# Side-chain edits in a minibinder for a fungal NAD(P)-binding protein

The target is a fungal NAD(P)-binding protein, or possibly one domain of it. Its site is built mostly from helices and loops, and mixes nonpolar patches with polar and charged groups.

Target sequence: MKSNILPFITEKWAGVPQPIARFDGKTVIVTGANTGLGYEAALKFVALGAAKVILGVRSMPKGALACRQIEERTQRKGIVDAWELDMGRYSSIQQFANRAGTELQRIDVAILNAGVASKEFTIGHEGWQSTLQVNVLGTALLALLLLPKLKLSKTSADTSRLVIVTSEAHRWVESTDIPDTKPYGDSILQALNAQPADKATWNGLNQMAKSKLLAMYVARSVAALATQPSGEIDVIVSTVCPGACKSELARDFAIGFAAAAGVRVYGAIFSKSPEEGARVYVSVAALGPECHGGWYKITALTTPGELVTSNEGVKMQDNVWSEIVEELRAKVPEVSRCL

Starting minibinder, 94 residues: GVQEFADSFDFSDEEALWKLAQKMLKNLKKMVKKAEKDGSKKAKKQAKKYKSLIDIMEALMFQDMFGISYELNFVLVVAKALFSEEELKEILGI

A model of the two together, with the target as the first chain:
């Protein structure tokens, strides 16, 4: 008769606990931080005592507005600053990371929250499909370029954190979702970058899910770089999924007025606010070395998908990481210092 | 039928929800292509309905880019209101 929708309603109303950890004296970077989850996370870090919070933003006017709003809401001036960052452009990422390395005394926490999804197949400035460019290659480059400063920021009392935002959708990618790589010299990235035979049937949701799987591989590979042969952890590297949260993404897909209204009403009932999702980011940033190389979903460390944990997944991770490193070394030679 | 499928489907199984959503999107896009190739007045009207459901599904799923959510229940309620049982079977792949 009726499906099991009532349990879903009650389950969605369970709250995410407020983070209680303090960040007194800490320097924090949050990317994608002019709105939504990233903005709310930056606000929380300021409210929890951070000494410096850098917003990585594509739009400087929107970044400046976000800074003013955070200052007004927290009554703390001179703490938050917006820096230009386009995750789709290697030169922008290099400039951002160089600025962080020269202008900041330390980086205690970096939340790599910037991400995109695309309904249509589009090639970005660097020659990669836009979702792959931002979520995989840009994220990897920024993580690598920040890694030396994060390592130098470790003290005897505390270890720096790098948090890469992924998605539960990575769990649902199967090996059969990966296109045949043989026509592309066995390159997974090139296979995912291939122009679709029919643009009208290209599946941007599936590409987003695959990009988040590859982001899991990036985070695990960077976690290995952040671990000494002794097992000592120089930087705690983790991944996070905040769960279902409202976003402005639906407006960007130019849907009809009635559909947009229905999506907003449904989201109001069943989706977390960006403020609730940001609690998850801040909570992960306070965890100790037990989360290193792990995946945090909403309130707990959780087992990642099979294409992360299985033998097949580990082999795919190694191959993808090699491909990423090859691309980044060719386009951004300075990244070699971070490997 | 459709009601029997809905009554037996485990809406708490996120992997199954994801697979169903992917199948539905694939089927709807094929149905749009077929209707547009037909070109008749009736087929053009049906294509518009299929496109509307695609738009709703993609908007909800892109809004929740951090994981599959329970929005598929809402999509199925909307689909039951818009389509005949035979259309729903084709959409669902049953």
């Amino acid at each position: 008769m009726k499906s099991n929708i009532l349990p879903f309603i009650t389950e969605k109303w369970a709250g995410v606990p407020q983070p209680i950890a303090r960040f007194d004296g800490k320097t924090v970077i949050v990317t994608g931080a002019n709105t939504g989850l990233g903005y709310e996370a930056a606000l929380k870090f300021v409210a929890l005592g951070a000494a410096k919070v850098i917003l990585g933003v594509r739009s400087m006017p929107k970044g400046a507005l976000a800074c003013r709003q955070i200052e007004e809401r927290t009554q703390r001036k001179g703490i938050v600053d917006a820096w230009e960052l386009d995750m789709g452009r290697y030169s922008s990422i290099q400039q951002f990371a160089n600025r962080a390395g020269t202008e900041l005394q330390r980086i205690d926490v970096a939340i790599l929250n910037a991400g995109v999804a695309s309904k249509e197949f589009t090639i970005g400035h660097e020659g990669w499909q836009s979702t792959l460019q931002v979520n995989v290659l840009g994220t990897a480059l920024l993580a690598l370029l920040l890694l030396p400063k994060l390592k130098l920021s470790k003290t005897s009392a505390d270890t720096s954190r790098l948090v890469i935002v992924t998605s539960e959708a990575h769990r649902w990618v199967e090996s059969t979702d990966i296109p045949d790589t043989k026509p592309y010299g066995d390159s997974i990235l090139q296979a995912l970058n291939a122009q679709p035979a029919d643009k009208a049937t290209w599946n941007g949701l599936n590409q987003m899910a695959k990009s988040k799987l590859l982001a899991m591989y990036v985070a695990r590979s960077v976690a290995a770089l952040a671990t000494q042969p002794s097992g000592e952890i120089d930087v705690i590297v983790s991944t996070v999924c905040p769960g279902a949260c409202k976003s402005e993404l639906a407006r960007d897909f130019a849907i009809g007025f009635a559909a947009a209204a229905g999506v907003r009403v449904y989201g109001a009932i069943f989706s977390k606010s960006p403020e609730e999702g940001a609690r998850v980011y801040v909570s992960v940033a306070a965890l100790g070395p037990e989360c290193h190389g792990g995946w945090y979903k909403i309130t707990a460390l959780t087992t990642p998908g099979e294409l992360v944990t299985s033998n097949e997944g580990v082999k795919m991770q190694d191959n993808v990481w090699s491909e990423i490193v090859e691309e980044l070394r060719a386009k951004v030679p300075e990244v070699s210092r971070c490997l | 039928g459709v009601q029997e499928f809905a009554d037996s489907f485990d809406f708490s199984d996120e992997e199954a929800l994801w697979k169903l959503a992917q199948k539905m999107l694939k089927n709807l896009k094929k149905m749009v292509k077929k209707a547009e190739k037909d070109g008749s007045k009736k087929a053009k009207k049906q294509a518009k309905k299929y496109k509307s459901l695609i738009d709703i599904m993609e908007a909800l799923m892109f809004q929740d880019m951090f994981g599959i959510s329970y929005e598929l229940n809402f999509v199925l309620v909307v689909a039951k209101a818009l389509f005949s049982e035979e259309e729903l079977k084709e959409i669902l792949g049953i």

All complexes here are computed models, and the binding outcomes drawn from them are predictions, not measurements. Each mutant edits the current lead, meaning the best binder so far, and is compared with it. Only improvements are carried forward.

## Glu71→Ile

Q: If Glu71→Ile were made, would you predict a stronger or weaker binder?

A: Neither; predicted binding is comparable. In binder helix 4, both side chains rest against target Tyr266, so that contact does not seem to need a charge.

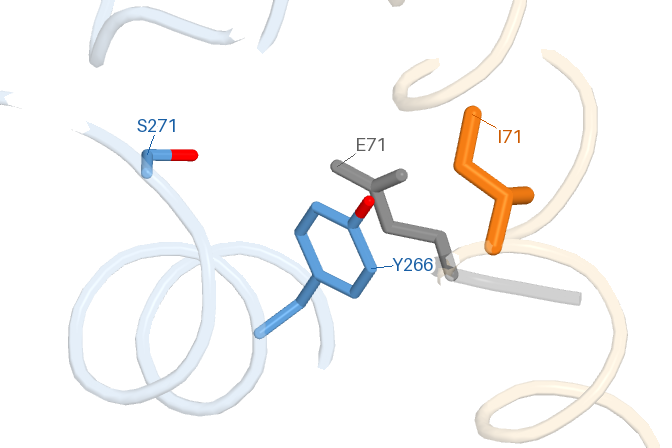
Glu71→Ile beside target Tyr266 and Ser271, with the old side chain gray, the new one orange and target residues blue. In every panel, a dashed line is a polar contact in that particular model; some don't hold up in repeat predictions, and the text doesn't count them.

## Phe11→Met and Tyr70→Phe

Q: Should I expect Phe11→Met with Tyr70→Phe to boost binding?

A: No, expect little change. Binder loop residue Met11 gains a backbone hydrogen bond to target Ser3. In helix 4, binder Phe70 still touches target Phe8 but loses target Lys12 and the hydrogen bond to target Glu11. These changes may offset each other.

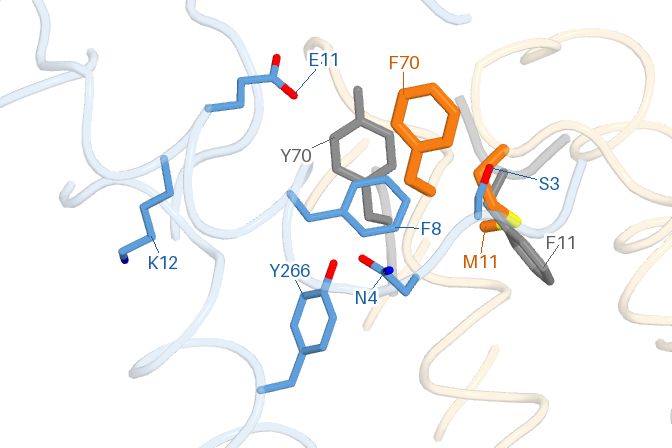
Phe11→Met and Tyr70→Phe, with target Ser3, Phe8, Glu11 and Lys12.

## Asn73→Tyr

Q: True or false: Asn73→Tyr weakens predicted binding.

A: False; it becomes far stronger in the model, making this mutant the current lead. In binder helix 4, asparagine only grazes target Ser3, whereas tyrosine lies against target Met1 and Ser3. Binder Leu76 also meets target Met1. The larger ring probably helps secure the target's N-terminus.

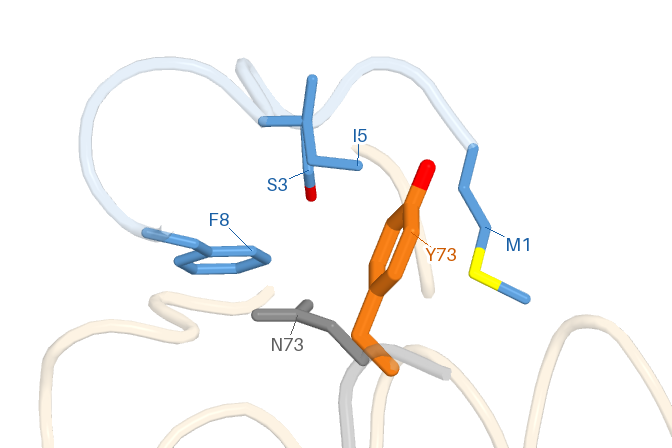
Asn73→Tyr, with target Met1, Ser3, Ile5 and Phe8.

## Phe66→Asp

Q: Does Phe66→Asp strengthen the binder's modelled hold?

A: No, predicted binding gets far weaker. Binder loop residue Phe66 nestles among target Leu37, Val165, Ser167 and Pro242. The mutant cannot be placed reliably, so lost nonpolar packing is only a possible explanation.

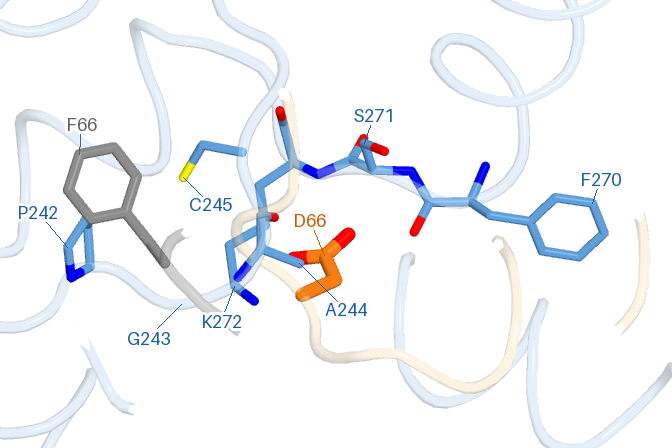
Phe66→Asp laid onto the earlier design's pose, near target Pro242, Gly243 and Ala244.

## Phe9→Ile

Q: With Phe9→Ile, would you predict a stronger or weaker binder?

A: Weaker, by prediction. Neither side chain at this binder loop position touches the target consistently, so direct contacts do not explain the decline. Elsewhere, hydrogen bonds to target Ser247 and Ser271 disappear.

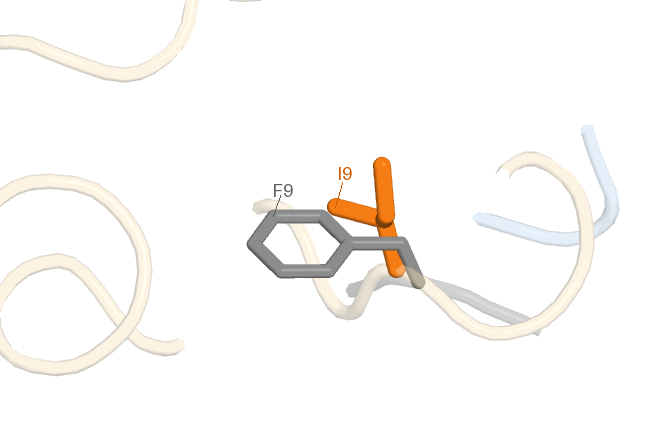
Phe9→Ile, with no target residue close enough to draw.

## Asp55→Ser and Phe62→Val

Q: Should I expect Asp55→Ser with Phe62→Val to boost binding?

A: No, expect a decline. Both sit in binder helix 3. Serine trades a salt bridge with target Lys119 for a hydrogen bond to target Phe253's backbone. Valine keeps target Leu205 and Phe253 but exchanges target Ala117 and Gly204 for Met208 and Leu249. The lost charge, the lost ring or both could be responsible.

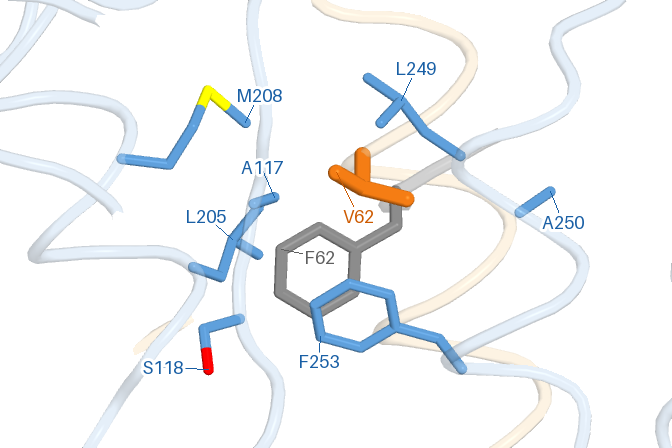
Phe62→Val, with target Ala117, Leu205, Met208 and Phe253.

## Tyr70→Lys

Q: True or false: Tyr70→Lys makes a weaker binder in the model.

A: True, predicted binding weakens. Lysine keeps tyrosine's contact with target Phe8, reaches target Tyr266 and Phe270, and forms a salt bridge with target Glu11. It also approaches target Lys272, where repulsion may help cancel those gains.

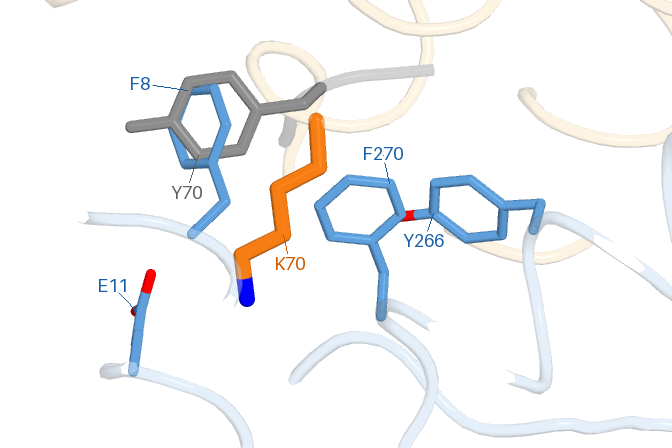
Tyr70→Lys, with target Phe8, Glu11, Tyr266 and Phe270.

## Ile68→Gly

Q: Does Ile68→Gly strengthen the predicted grip on the target?

A: No, modelled binding gets weaker. In binder helix 4, isoleucine leans on target Trp172, while glycine merely brushes target Glu168. Removing the side chain probably costs nonpolar contact and may loosen the helix.

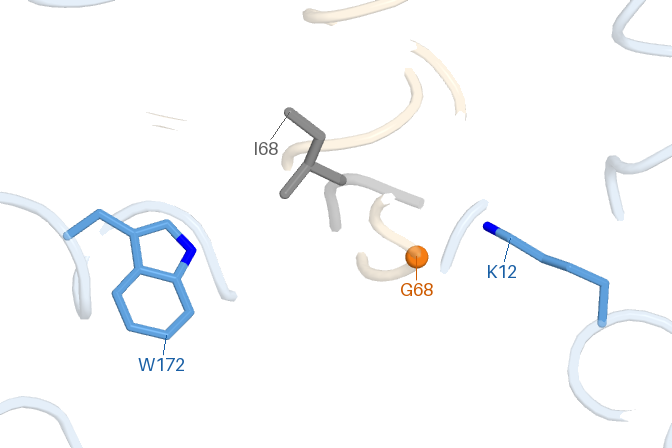
Ile68→Gly, with target Lys12 and Trp172.

## Phe66→Arg

Q: If Phe66→Arg were made, would you predict stronger or weaker binding?

A: Far weaker, by prediction. Arginine leaves phenylalanine's largely nonpolar niche, lies against target Gly243 and Ala244, and hydrogen-bonds to target Glu11's backbone. The vacated niche and the nearby positive charge of target Lys272 both plausibly hurt.

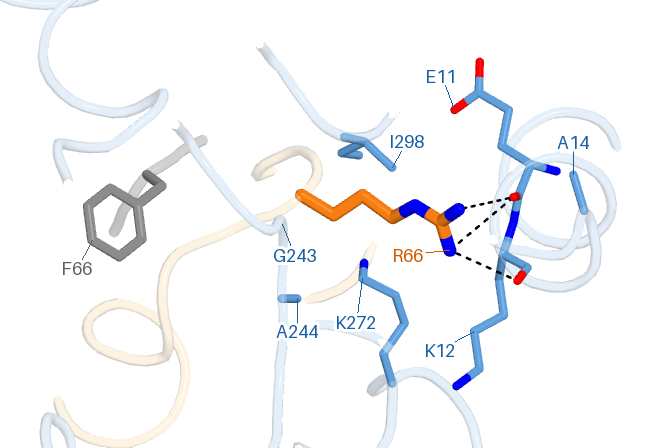
Phe66→Arg, with the old binder laid onto the new pose, near target Glu11, Gly243, Ala244 and Lys272.

## Asp64→Thr

Q: Should I expect Asp64→Thr to boost binding?

A: No, expect about the same. This binder loop position stays against target Ala244 but loses its hydrogen bond to target Ser271, suggesting that the bond adds little.

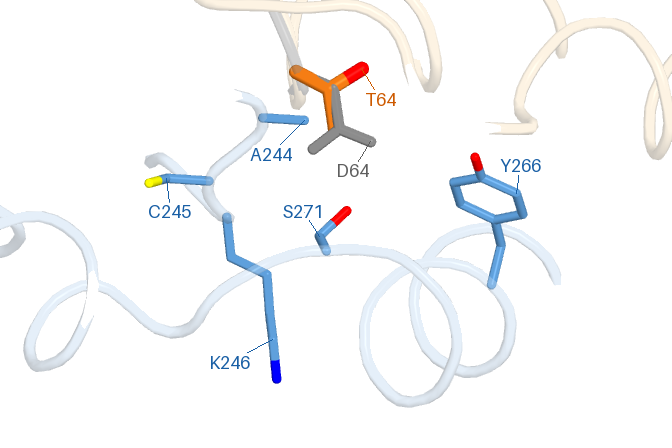
Asp64→Thr, with target Ala244, Cys245 and Ser271.

## Leu76→Phe

Q: True or false: Leu76→Phe weakens modelled binding.

A: False; predicted binding barely shifts. From binder helix 4, either side chain touches target Met1. Leucine apparently supplies enough nonpolar surface already.

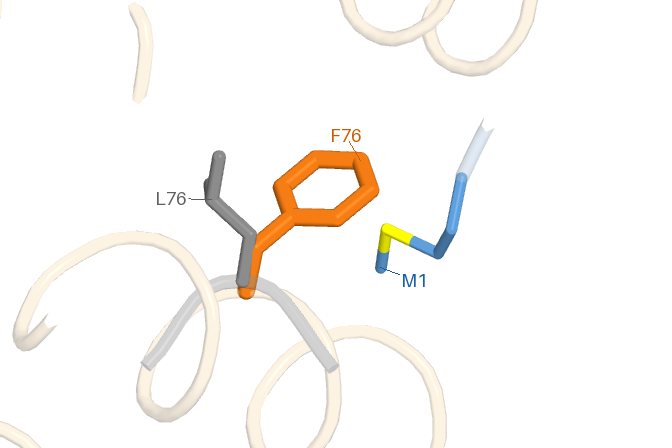
Leu76→Phe beside target Met1.

## Glu14→Thr and Phe66→Asp

Q: Does Glu14→Thr with Phe66→Asp strengthen the binder's modelled hold?

A: Yes, predicted binding strengthens, and both edits enter the current lead. In binder helix 2, Glu14 puts a negative charge near target Glu168. Threonine removes it and hydrogen-bonds to target Glu168 and Trp172. Binder Asp66 gives up the ring's packing on target Leu37, Val165 and Pro242, but hydrogen-bonds to target Ser167 and the backbone of target Glu168.

Phe66→Asp alone is predicted to bind far more weakly, so its effect depends on binder position 14. Perhaps the area around target Glu168 tolerates one binder carboxylate but not two. Glu14→Thr is not tested alone.

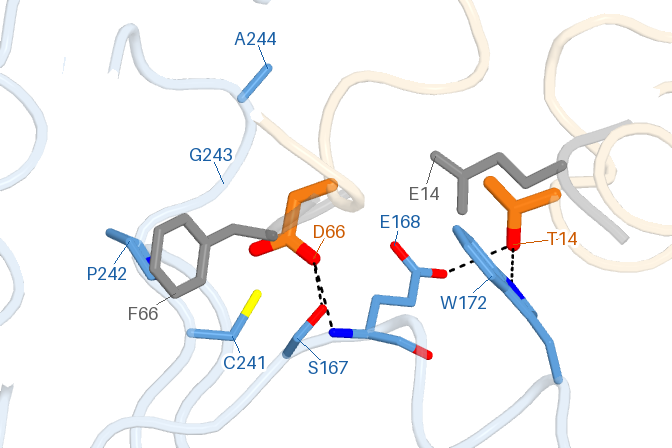
Glu14→Thr and Phe66→Asp, with target Ser167, Glu168, Trp172 and Cys241.

## Glu15→His and Asp64→Met

Q: With Glu15→His and Asp64→Met, would you predict a stronger or weaker binder?

A: Weaker, in the model. In binder helix 2, histidine replaces a like-charge pairing with target Glu174 with a hydrogen bond. Methionine shifts to target Tyr266 and Ser271, abandoning target Ala244 and a hydrogen bond to target Cys245's backbone. That shift may be costly, but neither edit is isolated.

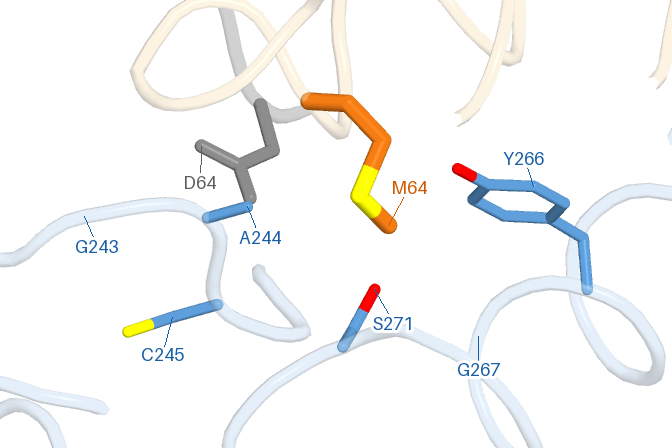
Asp64→Met, with target Ala244, Cys245, Tyr266 and Ser271.

## Glu71→Ile

Q: Should I expect Glu71→Ile to boost binding in the current lead?

A: Yes, a boost is predicted, and the edit is kept. Isoleucine touches target Tyr266 just as glutamate does, so that contact does not explain why a previously neutral edit now helps. Binder Ala59 gains target Phe253 and Ala254, and binder Gln63 gains target Ala250, suggesting a subtly different fit.

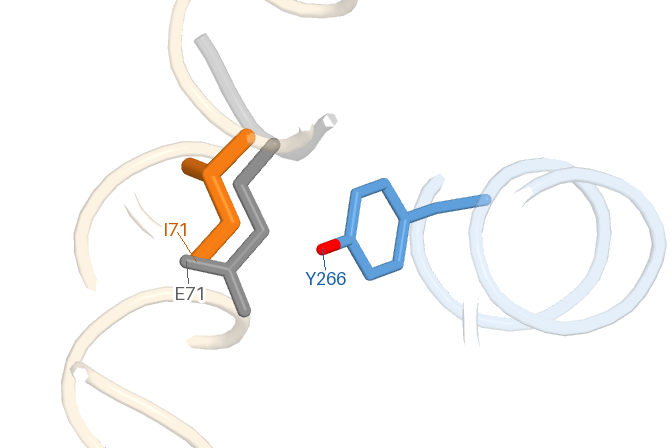
Glu71→Ile beside target Tyr266.

## Ala6→Ser and Ile68→Gln

Q: True or false: Ala6→Ser with Ile68→Gln weakens predicted binding.

A: True, it becomes far weaker in the model. In binder helix 1, serine loses alanine's contact with target Met1. Glutamine still meets target Trp172, but binder Thr14 loses its hydrogen bond to target Glu168. Both edits add polarity at nonpolar contacts, and either could be to blame.

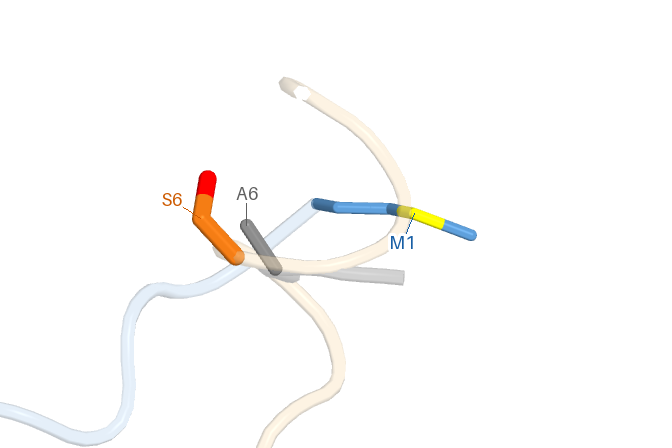
Ala6→Ser, with target Met1.

## Glu15→Lys

Q: Does Glu15→Lys strengthen the binder's modelled hold?

A: No, predicted binding stays roughly where it was. Lysine turns the like-charge pairing with target Glu174 into a salt bridge and touches target Trp172. Water may screen these charges enough to blunt the gain.

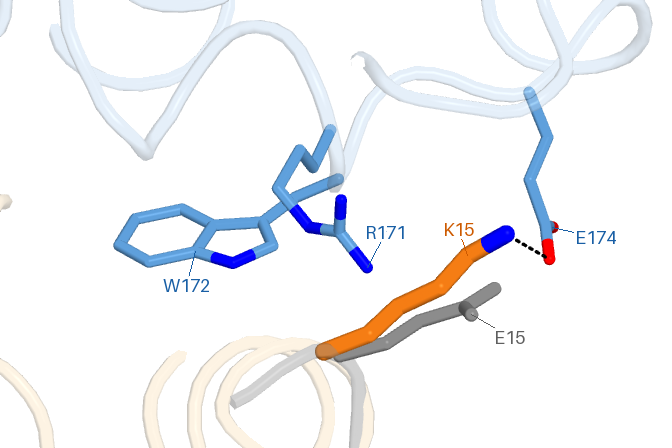
Glu15→Lys, with target Arg171, Trp172 and Glu174.

## Ile56→Leu

Q: If Ile56→Leu were made, would you predict a stronger or weaker binder?

A: Neither; the prediction is comparable. In binder helix 3, isoleucine skims target Ala258 and Ala259, while leucine settles against target Gly262 and Val263. Either nonpolar shape seems acceptable.

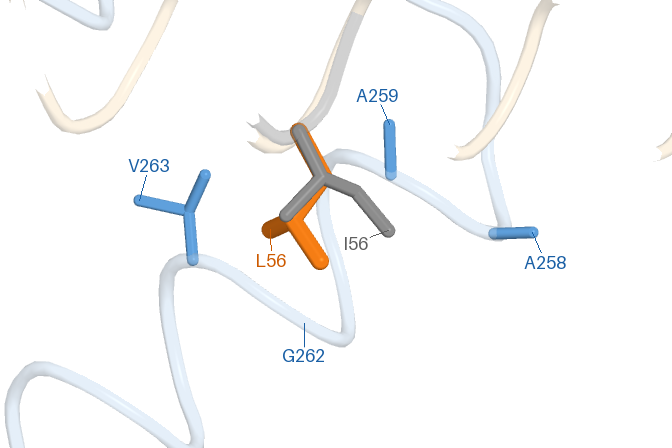
Ile56→Leu, with target Ala258, Ala259, Gly262 and Val263.

## The resulting design

The best design carries Glu14→Thr, Phe66→Asp, Glu71→Ile and Asn73→Tyr. It is predicted to bind far better than the start, with a confidently modelled interface.

Final sequence: GVQEFADSFDFSDTEALWKLAQKMLKNLKKMVKKAEKDGSKKAKKQAKKYKSLIDIMEALMFQDMDGISYILYFVLVVAKALFSEEELKEILGI

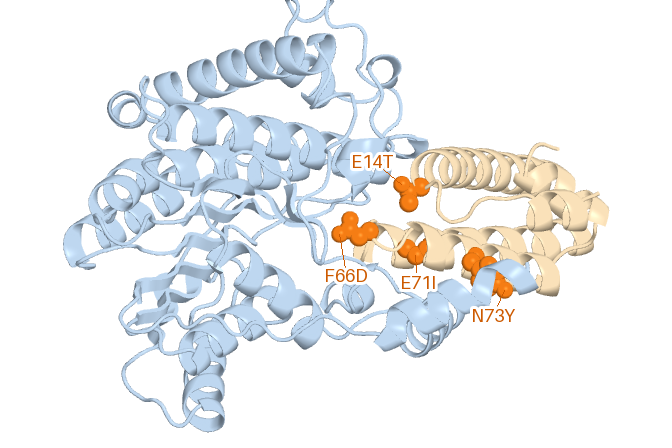
The whole final complex, target pale blue and binder pale orange, with side chains that differ from the start as orange spheres.

## What this target wants

The predictions favor broad nonpolar packing. Binder Trp18, Met65 and Ile68 cover target Trp172, and binder Phe62 lies against target Leu205 and Phe253. Binder Tyr70, Ile71 and Phe74 gather around target Tyr266, while a tyrosine at binder 73 reaches target Met1.

Near target Ser167 and Glu168, they favor a small neutral hydrogen-bonding residue, Thr14, paired with Asp66 on the binder. Binder positions 15, 56 and 76 tolerate the single edits tried, as does 64 with threonine.

On the binder, the predictions argue against Asp66 alongside Glu14, positive charges at 66 or 70 near target Lys272, glycine at 68 and isoleucine at 9. They also disfavor the pairs Ser55 with Val62, His15 with Met64, and especially Ser6 with Gln68.